# An antibody Fv against a SUI1 domain

Our target was a SUI1 domain-containing protein from the leotiomyceta fungi, possibly just one domain of it.

Target sequence: MSIENLKSHDPFADADEDTGETKQSQDYIHIRIQQRNGRKTLTTVQGLPKKFDQKKILKVIKKKFACNGTIVADTEMGEVIQLQGDQRKDVQEFLTDKKEGLELDAKTIKVHGF

Starting antibody: VH: EVKLVESGGGLVQPGGSLKLSCATSGFTIDDYWMYWVRQNSEKRLEWVAFISTDENSTFYADIVKGRFTISRDNAKNTLYLQMSRLKSEDTAMYYCTRLVQLEASPALLVNVLLDWGQGTLVTVSA VL: DIQMTQTTSSLSASLGDRVTISCRASQDIYKFLNWYQQKPDGTVKLLIFYAKRLQSGVPSRFSGSGSGTDYSLTISNLEQEDIATYFCQQVDNSPVTFGGGTKLEIL

In silico complex, binder last:
């Protein structure tokens, strides 16, 4: 799978909308786990570079991990990918994989625990 | 209504043992992460131990590892802290707390220690 | 572990005042910061979560702000019931850690 198939073709996706507002971090990608009131675990992926098409990425992830998932829009976080289960390891591997992933630098990724 | 009531505190000599209990009502204890948090004489709060929702996943502050054991009895809706080899530094008010996730936004849940008991005092003194 | 610092351990103010309590984290906590109130009888309740979200039932005179490593709690129009010790807490990473507390007294 080529990384080019996962990139956005919107010319404004690479324009950094630096409005002077502080984003959550220094453009880190945050992988978090959530477990609502003892319910099943969700993995969230927040802060993917805007050059990537989140819908295409989600489609690939759902197939590779054999899990359910959705994209939730958030006024503070932007678009957030939500995956069923604890997918933290698989997501981190996909984001950094140079052959079948997004080829991202591991230093730009934070994996959070409970 | 959620309620947490700690008991089992008291005066104990160094090297001694105590078992704290936290009786809970108004929720199912095994659906939540449960914490013991203590407050020392200087009023500093520090976590001691917590137990996650998956069975027997327990976590401890370094200063209490090997000496304290957290457990729960789901049938009795009760959380426990077995303390052994107590030291003067363990003197504190011990709180039982329930971790809850609150929605900050549609994509974001935030961990809070929402429900606190009134505490049980442990004094370790010669 | 992430250290949380409240450099002011005690603060005195008059009824009706506006007070601000500061809290600093040893690293970016991405607004995963809560504020708790501990009354003199030891009762603890949540005031603010996620830096600025007001918990249900908490008066609107309480507000939170900050980002990165620097956070604050503001109490406007101070009332007698606000006599308490205020703790910040980070929940960005385990283990959760607390600030040392700021005791608020009314003159």
């Amino acid at each position: 799978m080529s990384i080019e198939n996962l990139k956005s073709h919107d010319p404004f996706a690479d324009a950094d909308e630096d409005t002077g507002e502080t984003k959550q971090s220094q453009d880190y990608i945050h992988i978090r786990i959530q477990q609502r009131n003892g319910r099943k675990t969700l993995t969230t992926v927040q802060g993917l570079p805007k050059k990537f098409d989140q819908k295409k990425i989600l489609k690939v992830i759902k197939k590779k991990f054999a899990c359910n998932g959705t994209i939730v829009a958030d006024t503070e976080m932007g678009e957030v990918i939500q995956l069923q289960g604890d997918q933290r390891k698989d997501v981190q591997e996909f984001l950094t994989d140079k052959k079948e992933g997004l080829e991202l630098d591991a230093k730009t990724i934070k994996v959070h625990g409970f | 209504e959620v309620k947490l009531v700690e008991s089992g505190g008291g005066l104990v000599q160094p090297g001694g043992s105590l078992k704290l209990s936290c009786a809970t009502s108004g929720f199912t204890i095994d659906d939540y992460w449960m914490y013991w948090v203590r407050q020392n004489s200087e009023k500093r709060l520090e976590w001691v131990a917590f137990i996650s929702t998956d069975e027997n996943s327990t976590f401890y502050a370094d200063i209490v590892k090997g000496r304290f054991t957290i457990s729960r009895d789901n049938a009795k809706n009760t959380l426990y802290l077995q303390m052994s080899r107590l030291k003067s530094e363990d003197t504190a008010m011990y709180y039982c707390t329930r971790l809850v996730q609150l929605e900050a936004s549609p994509a974001l849940l935030v961990n809070v220690l929402l429900d606190w008991g009134q505490g049980t005092l442990v004094t370790v003194s010669a | 572990d992430i250290q949380m610092t409240q450099t002011t351990s005690s603060l005195s103010a008059s009824l009706g005042d506006r007070v601000t309590i500061s809290c600093r984290a040893s690293q970016d906590i991405y607004k995963f910061l809560n504020w708790y109130q501990q009354k003199p009888d030891g009762t603890v309740k949540l005031l603010i979560f996620y830096a600025k979200r007001l918990q249900s039932g908490v008066p609107s005179r309480f507000s939170g702000s900050g980002s990165g490593t620097d956070y604050s709690l503001t109490i406007s129009n101070l009332e007698q019931e606000d006599i308490a010790t205020y703790f910040c807490q980070q929940v960005d990473n385990s283990p959760v850690t607390f600030g040392g507390g700021t005791k608020l007294e009314i003159l």

The site ran across the target's strands, from Arg32 and Gln34 to Val72 and Val80, and took in the loops around Gly38 and Asp74 and the tail ending at Phe114. Numbering is sequential along each chain; antibody residues carry VH or VL, and the others belong to the target.

Every structure and outcome here came from a computational model, with nothing measured in an assay.

## The central strands and the VL edge

We introduced VH L109N, and what we got was a predicted improvement in binding. VH Leu109 had rested against Gln34 and Arg36, whereas the asparagine formed a backbone hydrogen bond with Gln34. A polar residue probably suited these polar neighbours, although new VL contacts with His112 and Phe114 may also have helped. This became the best design so far.

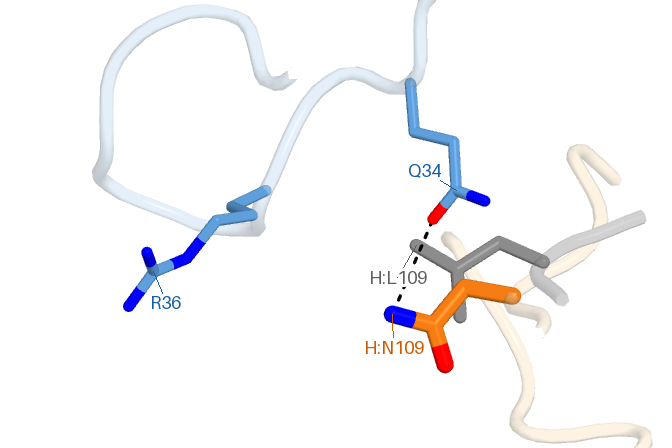
VH L109N beside Gln34 and Arg36, with the old side chain gray, the new one orange and the target's residues blue. Here and below, any dashes link polar atoms that lie close in one sampled model; the text goes by what most predictions agree on, which may be fewer bonds.

Our model estimated that VH V100S with VL Y30G/F32W/N93T greatly diminished binding. VL Tyr30 had lain against His30 and His112, VL Phe32 against Arg32, and VL Asn93 against His112. Afterwards the complex could not be placed reliably, so no single mutation could be blamed, and we kept none.

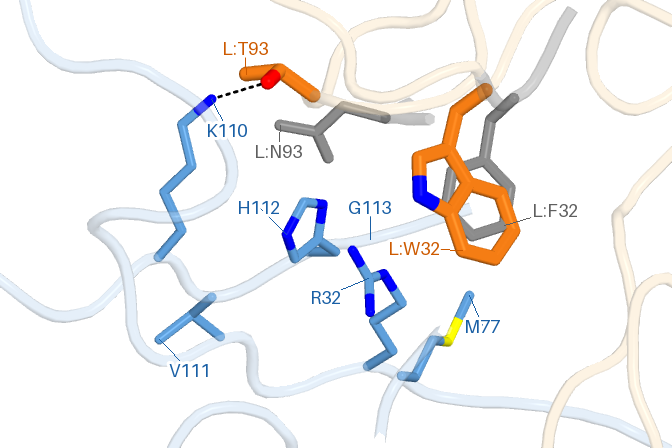
VL N93T and F32W near Arg32, His112 and Gly113.

Should that same design carry VL Y30D/F32N/D92R, its predicted affinity would fall steeply. Again no trustworthy pose emerged. The candidate removed both aromatic rings and reversed the charge of VL Asp92, which had paired with Arg32; either loss could have mattered.

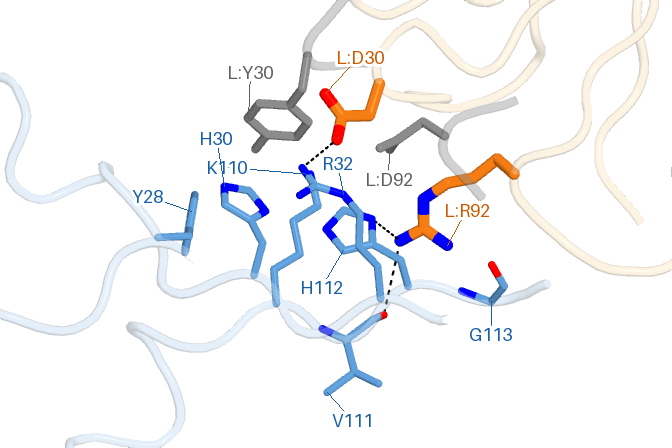
VL Y30D and D92R near His30, Arg32 and His112.

For the mutant VH Y32K/W33Y/L108R with VL Y30A, predicted binding was diminished. The antibody settled differently: VH Tyr33 hydrogen-bonded to Thr41, but VH Lys32 and VL Ala30 lost their predecessors' contacts. VH Arg108, replacing a leucine that lay against Met77, came close to Arg32, a likely repulsion. We set it aside.

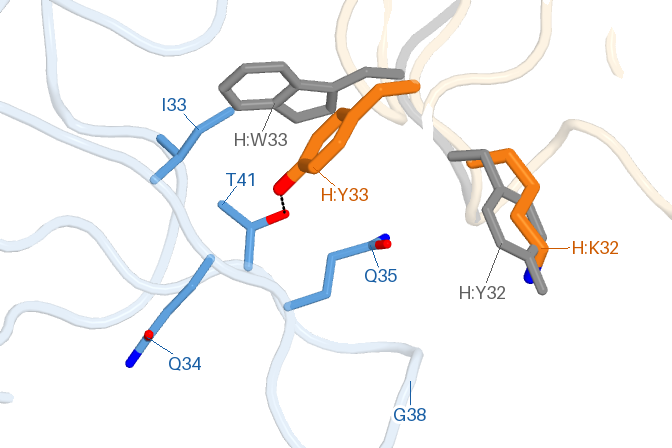
VH W33Y and Y32K near Ile33, Gln35 and Thr41, with the old binder laid onto the new pose.

The combination of VH S52K and VL Y30F/V91T/N93D seemed, in the model, to help. VL Phe30 gave up the tyrosine's hydrogen bond to Lys110 but lay against His30, Lys110 and His112, suggesting that the hydroxyl was dispensable. VL Asp93 kept a hydrogen bond to the Gly113 backbone, while the other substituted positions had no stable contact. The credit could not be divided, and all four were carried forward.

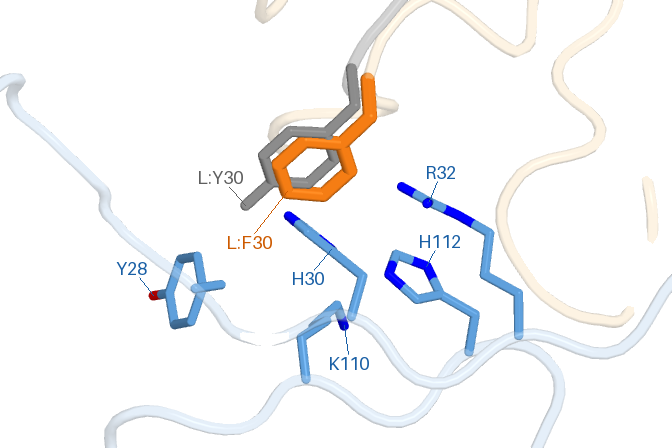
VL Y30F among His30, Lys110 and His112.

## The VH rim

Introducing VH E103K gave a predicted improvement in binding. The glutamate's original salt bridge to Arg36 had already gone, and the lysine found no lasting partner either. VH Asn109 gained a hydrogen bond to Gln34, but the contacts offered no direct explanation. This was now the best design so far.

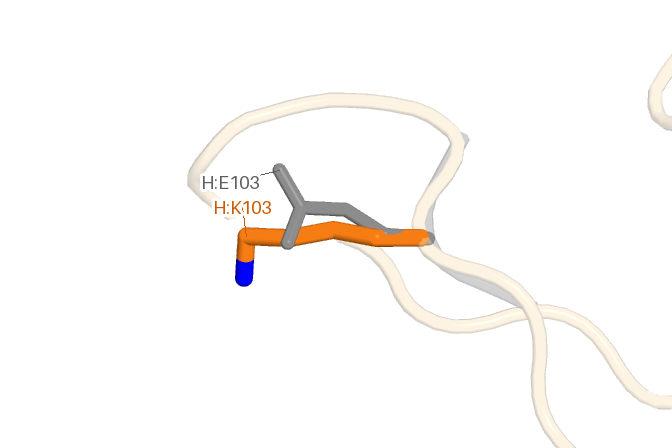
VH E103K, with no target residue close enough to be drawn.

Our model estimated that VH D31E left binding essentially unchanged. The aspartate had formed a salt bridge with Arg39; the longer glutamate only grazed it, and VH Asp30 took over the pairing. That handover may have offset the loss. We retained the aspartate.

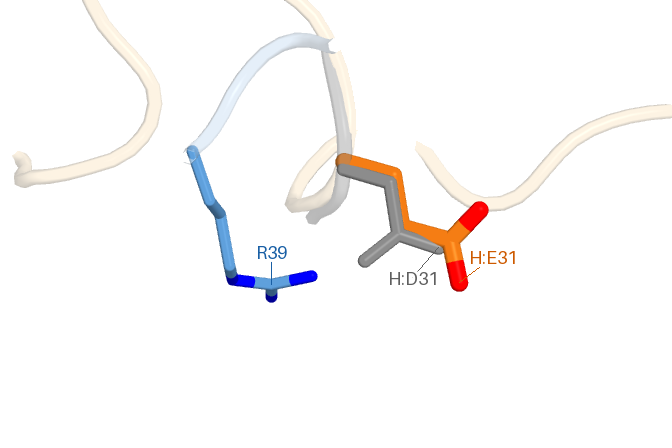
VH D31E beside Arg39.

## The aromatic contacts and their neighbours

Should the binder carry VH Q101S/S105Y/N109S with VL F30D, its computed affinity would drop sharply. The original residues had engaged Gln35, Asp74, Gln34 and the His30 patch, respectively. With so much altered, the model found no dependable arrangement, and we dropped the candidate.

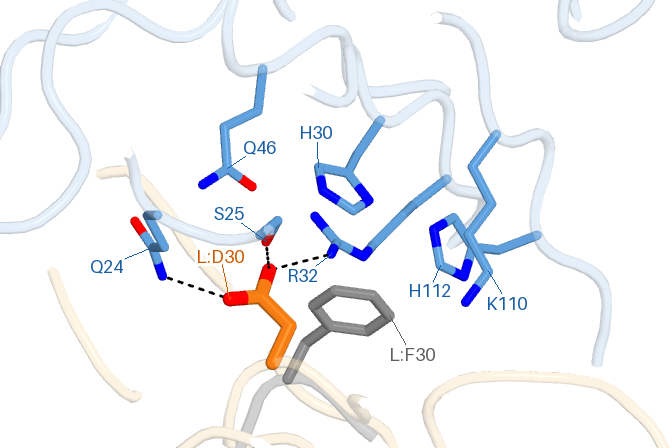
VL F30D near His30, Lys110 and His112.

For mutant VL F32E, predicted binding was diminished. The glutamate did form a salt bridge with Arg32, where the phenylalanine had packed. An aromatic face can engage arginine without the cost of stripping water from a carboxylate, which may explain the preference. The phenylalanine stayed.

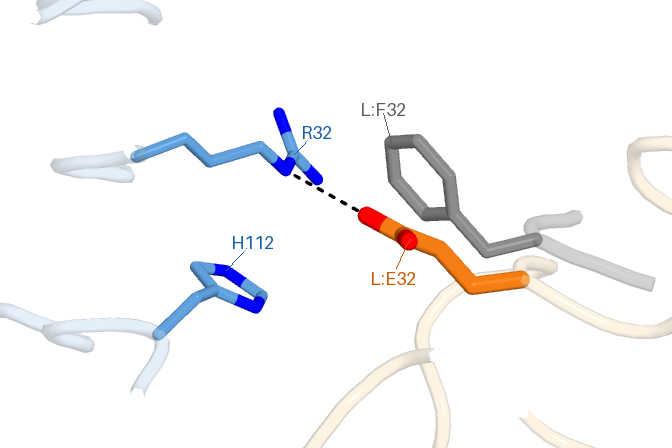
VL F32E near Arg32 and His112.

The VH W33K change seemed to hurt modelled binding badly. The tryptophan had covered Gln35 and Gly38 and hydrogen-bonded to the Gly38 backbone. Lysine merely brushed Gln35 and Phe114, and VH Thr53 lost its contacts too. Apparently nothing compensated for the missing ring, so we discarded the mutation.

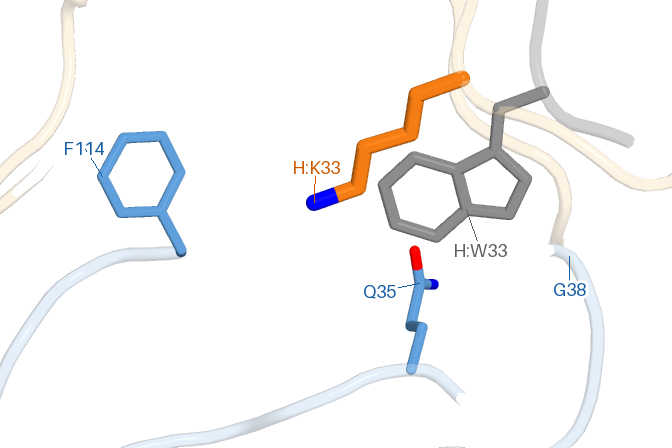
VH W33K near Gln35, Gly38 and Phe114.

We introduced VH W33F/S105A with VL D93S and got a large predicted decline. VH Phe33 lay against Gln35 and Phe114 but lacked the ring nitrogen for bonding to Gly38. VH Ala105 lost the serine's hydrogen bond to Asp74, and VL Ser93 the aspartate's bond to Gly113. Any of these could have contributed; none was kept.

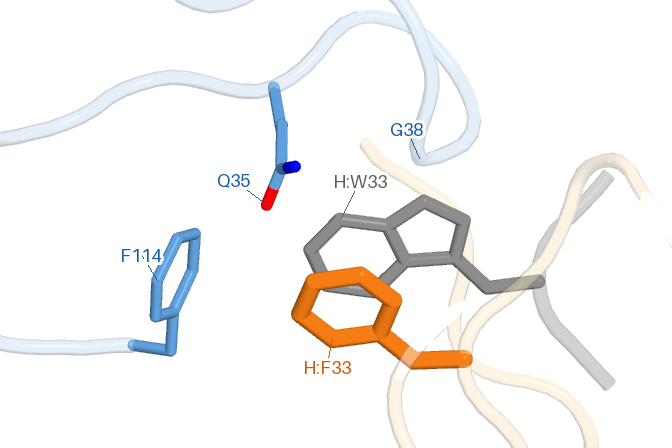
VH W33F near Gln35, Gly38 and Phe114.

Our model estimated that VH L108N with VL F30E/F32Q/Y50I greatly diminished binding. VH Asn108 stayed against Met77 and added a hydrogen bond to Gln34. However, VL Glu30 retained only His30, VL Gln32 let go of Arg32, and VL Ile50 had no stable contact. Lost aromatic packing plausibly outweighed the new polar contacts, and the best design so far stood.

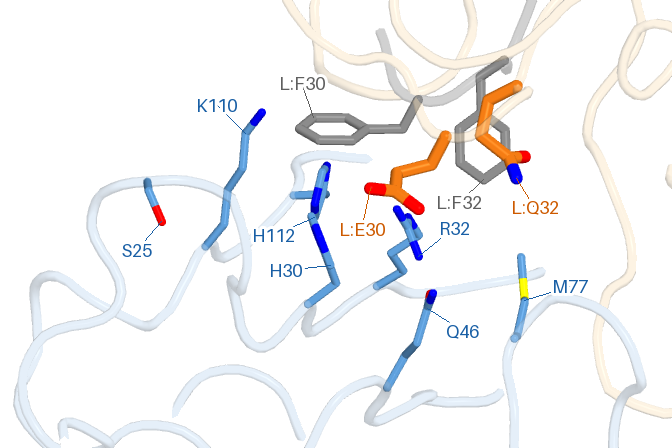
VL F30E and F32Q near His30, Arg32 and Lys110.

Should the binder carry VH W33L/L108F/N111Q, its expected affinity would fall a long way. VH Phe108 still met Met77, and VH Gln111 remained marginal. VH Leu33 packed against Gln35 and Phe114 without the Gly38 bond, while VH Ala107 lost backbone bonds to Gln34 and Asp74, hinting that its loop had shifted. We left this candidate behind.

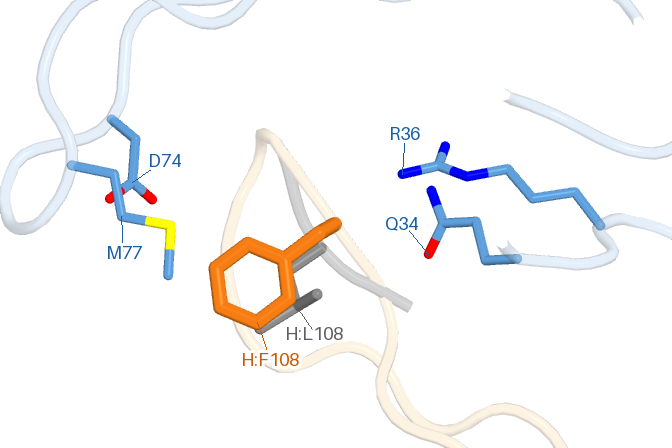
VH L108F near Gln34, Asp74 and Met77.

For mutant VH W33N/T53W/Q101Y, predicted binding was enhanced. VH Asn33 scarcely reached Gln35, but VH Trp53 lay against Arg39, as the threonine had, and VH Tyr101 covered Gln34 and Gln35, where the glutamine had met Gln35 and Asn37. VH Asp30 also paired with Arg39, and VH Trp47 reached Phe114. The tryptophan at VH 33 was therefore replaceable in this setting, perhaps because new rings nearby supplied the packing. All three went into the best design so far.

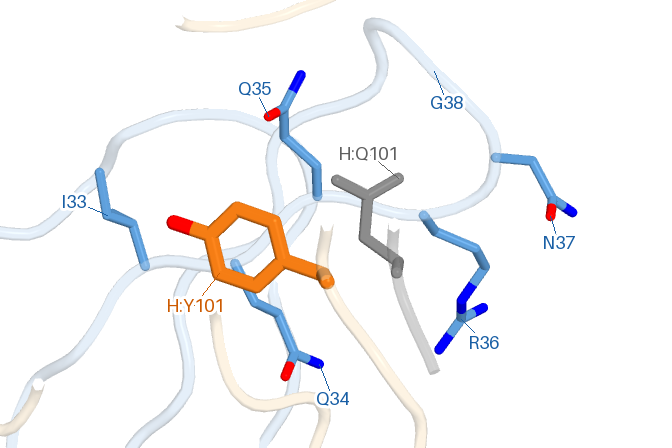
VH Q101Y beside Gln34 and Gln35.

## Around Arg39 and Phe114

The combination of VH D31S/F59Q and VL S94H seemed to hurt predicted binding. VH Ser31 lost the salt bridge to Arg39, as did neighbouring VH Asp30. VH Gln59 gave up the phenylalanine's packing against Phe114, and VL His94 stayed near Phe114 without the serine's hydrogen bond to its backbone. Both regions appeared loosened, and we kept none of these.

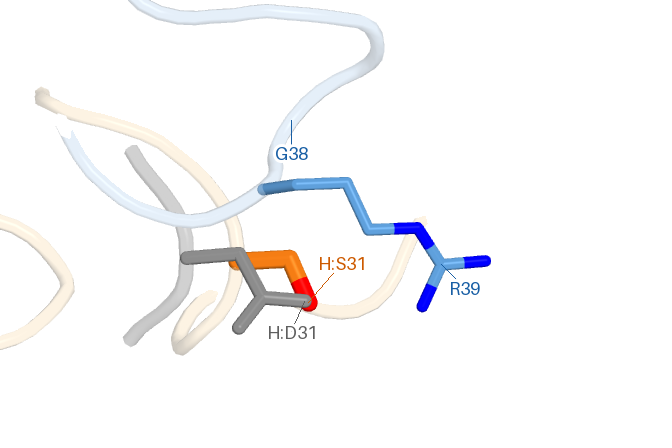
VH D31S near Gly38 and Arg39.

Introducing VH Y32F/F50Y with VL Y50L gave a large predicted decline. None of the new residues held a contact. VH Tyr32 had only skimmed Gly38, but VH Phe50 had packed against Phe114 and VL Tyr50 against Glu76. The added hydroxyl at VH 50 may have disturbed the aromatic cluster, though it was never tested alone. The candidate was dropped.

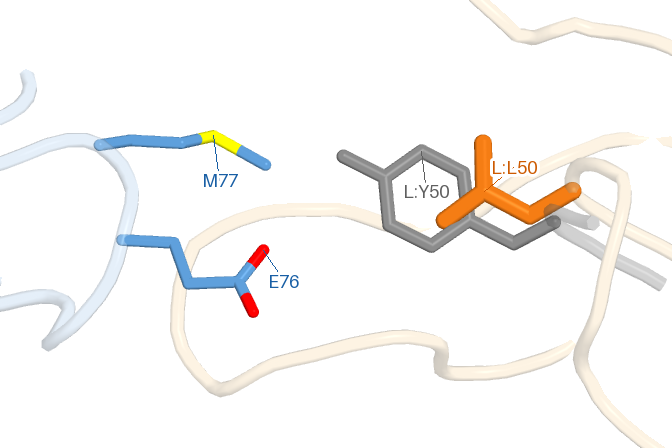
VL Y50L near Glu76 and Met77.

Our model estimated that VH N33L/W53T with VL F30D greatly diminished binding. It could not settle on a credible complex. The candidate removed rings that had lain against Arg39 and against Tyr28, His30 and Lys110, a plausible but unproven cause. We did not adopt it.

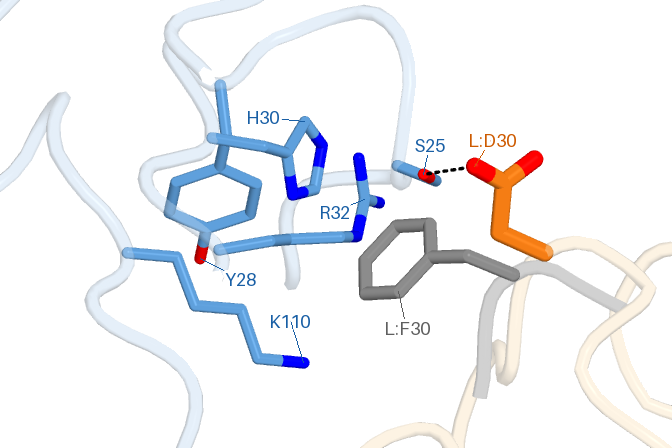
VL F30D near Tyr28, His30 and Lys110.

## What this target wants

The overall best carried VH W33N/S52K/T53W/Q101Y/E103K/L109N and VL Y30F/V91T/N93D. Its interface was modelled with confidence, and its predicted binding was far better than at the start.

Final sequence: VH: EVKLVESGGGLVQPGGSLKLSCATSGFTIDDYNMYWVRQNSEKRLEWVAFIKWDENSTFYADIVKGRFTISRDNAKNTLYLQMSRLKSEDTAMYYCTRLVYLKASPALNVNVLLDWGQGTLVTVSA VL: DIQMTQTTSSLSASLGDRVTISCRASQDIFKFLNWYQQKPDGTVKLLIFYAKRLQSGVPSRFSGSGSGTDYSLTISNLEQEDIATYFCQQTDDSPVTFGGGTKLEIL

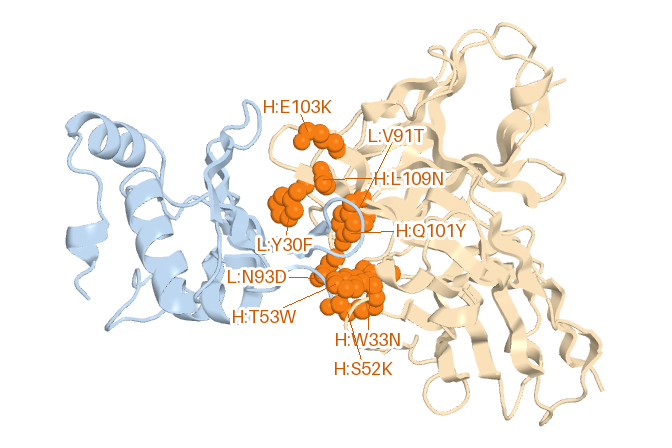
The final complex, with the target pale blue, the binder pale orange and side chains that differ from the start as orange spheres.

The predictions favored aromatic rings against the target's polar and basic surfaces: VL Phe32 on Arg32, VL Phe30 on the His30 and Lys110 patch, VH Tyr101 on Gln34 and Gln35, and VH Trp53 on Arg39. Of these, only VL 32 was tested alone. The favored design also surrounded Phe114 with VH Trp47, Phe50 and Phe59.

Between those patches, the predictions favored VH Asn109 bonding with Gln34 and Gln35, and an acid at VH 30 or 31 for Arg39. Small residues stayed in place too, with VH Ser105 and Ala107 at Asp74 and VL Ser94 at Phe114. Lysine was preferred to glutamate at VH 103, for reasons the contacts left unclear.

The predictions argued against trading the ring at VL 32 for an acid, even when a salt bridge formed. Every candidate without a ring at VL 30 also fared worse, though always alongside other mutations. Finally, they favored giving up VH Trp33 only in the candidate that added aromatic side chains nearby.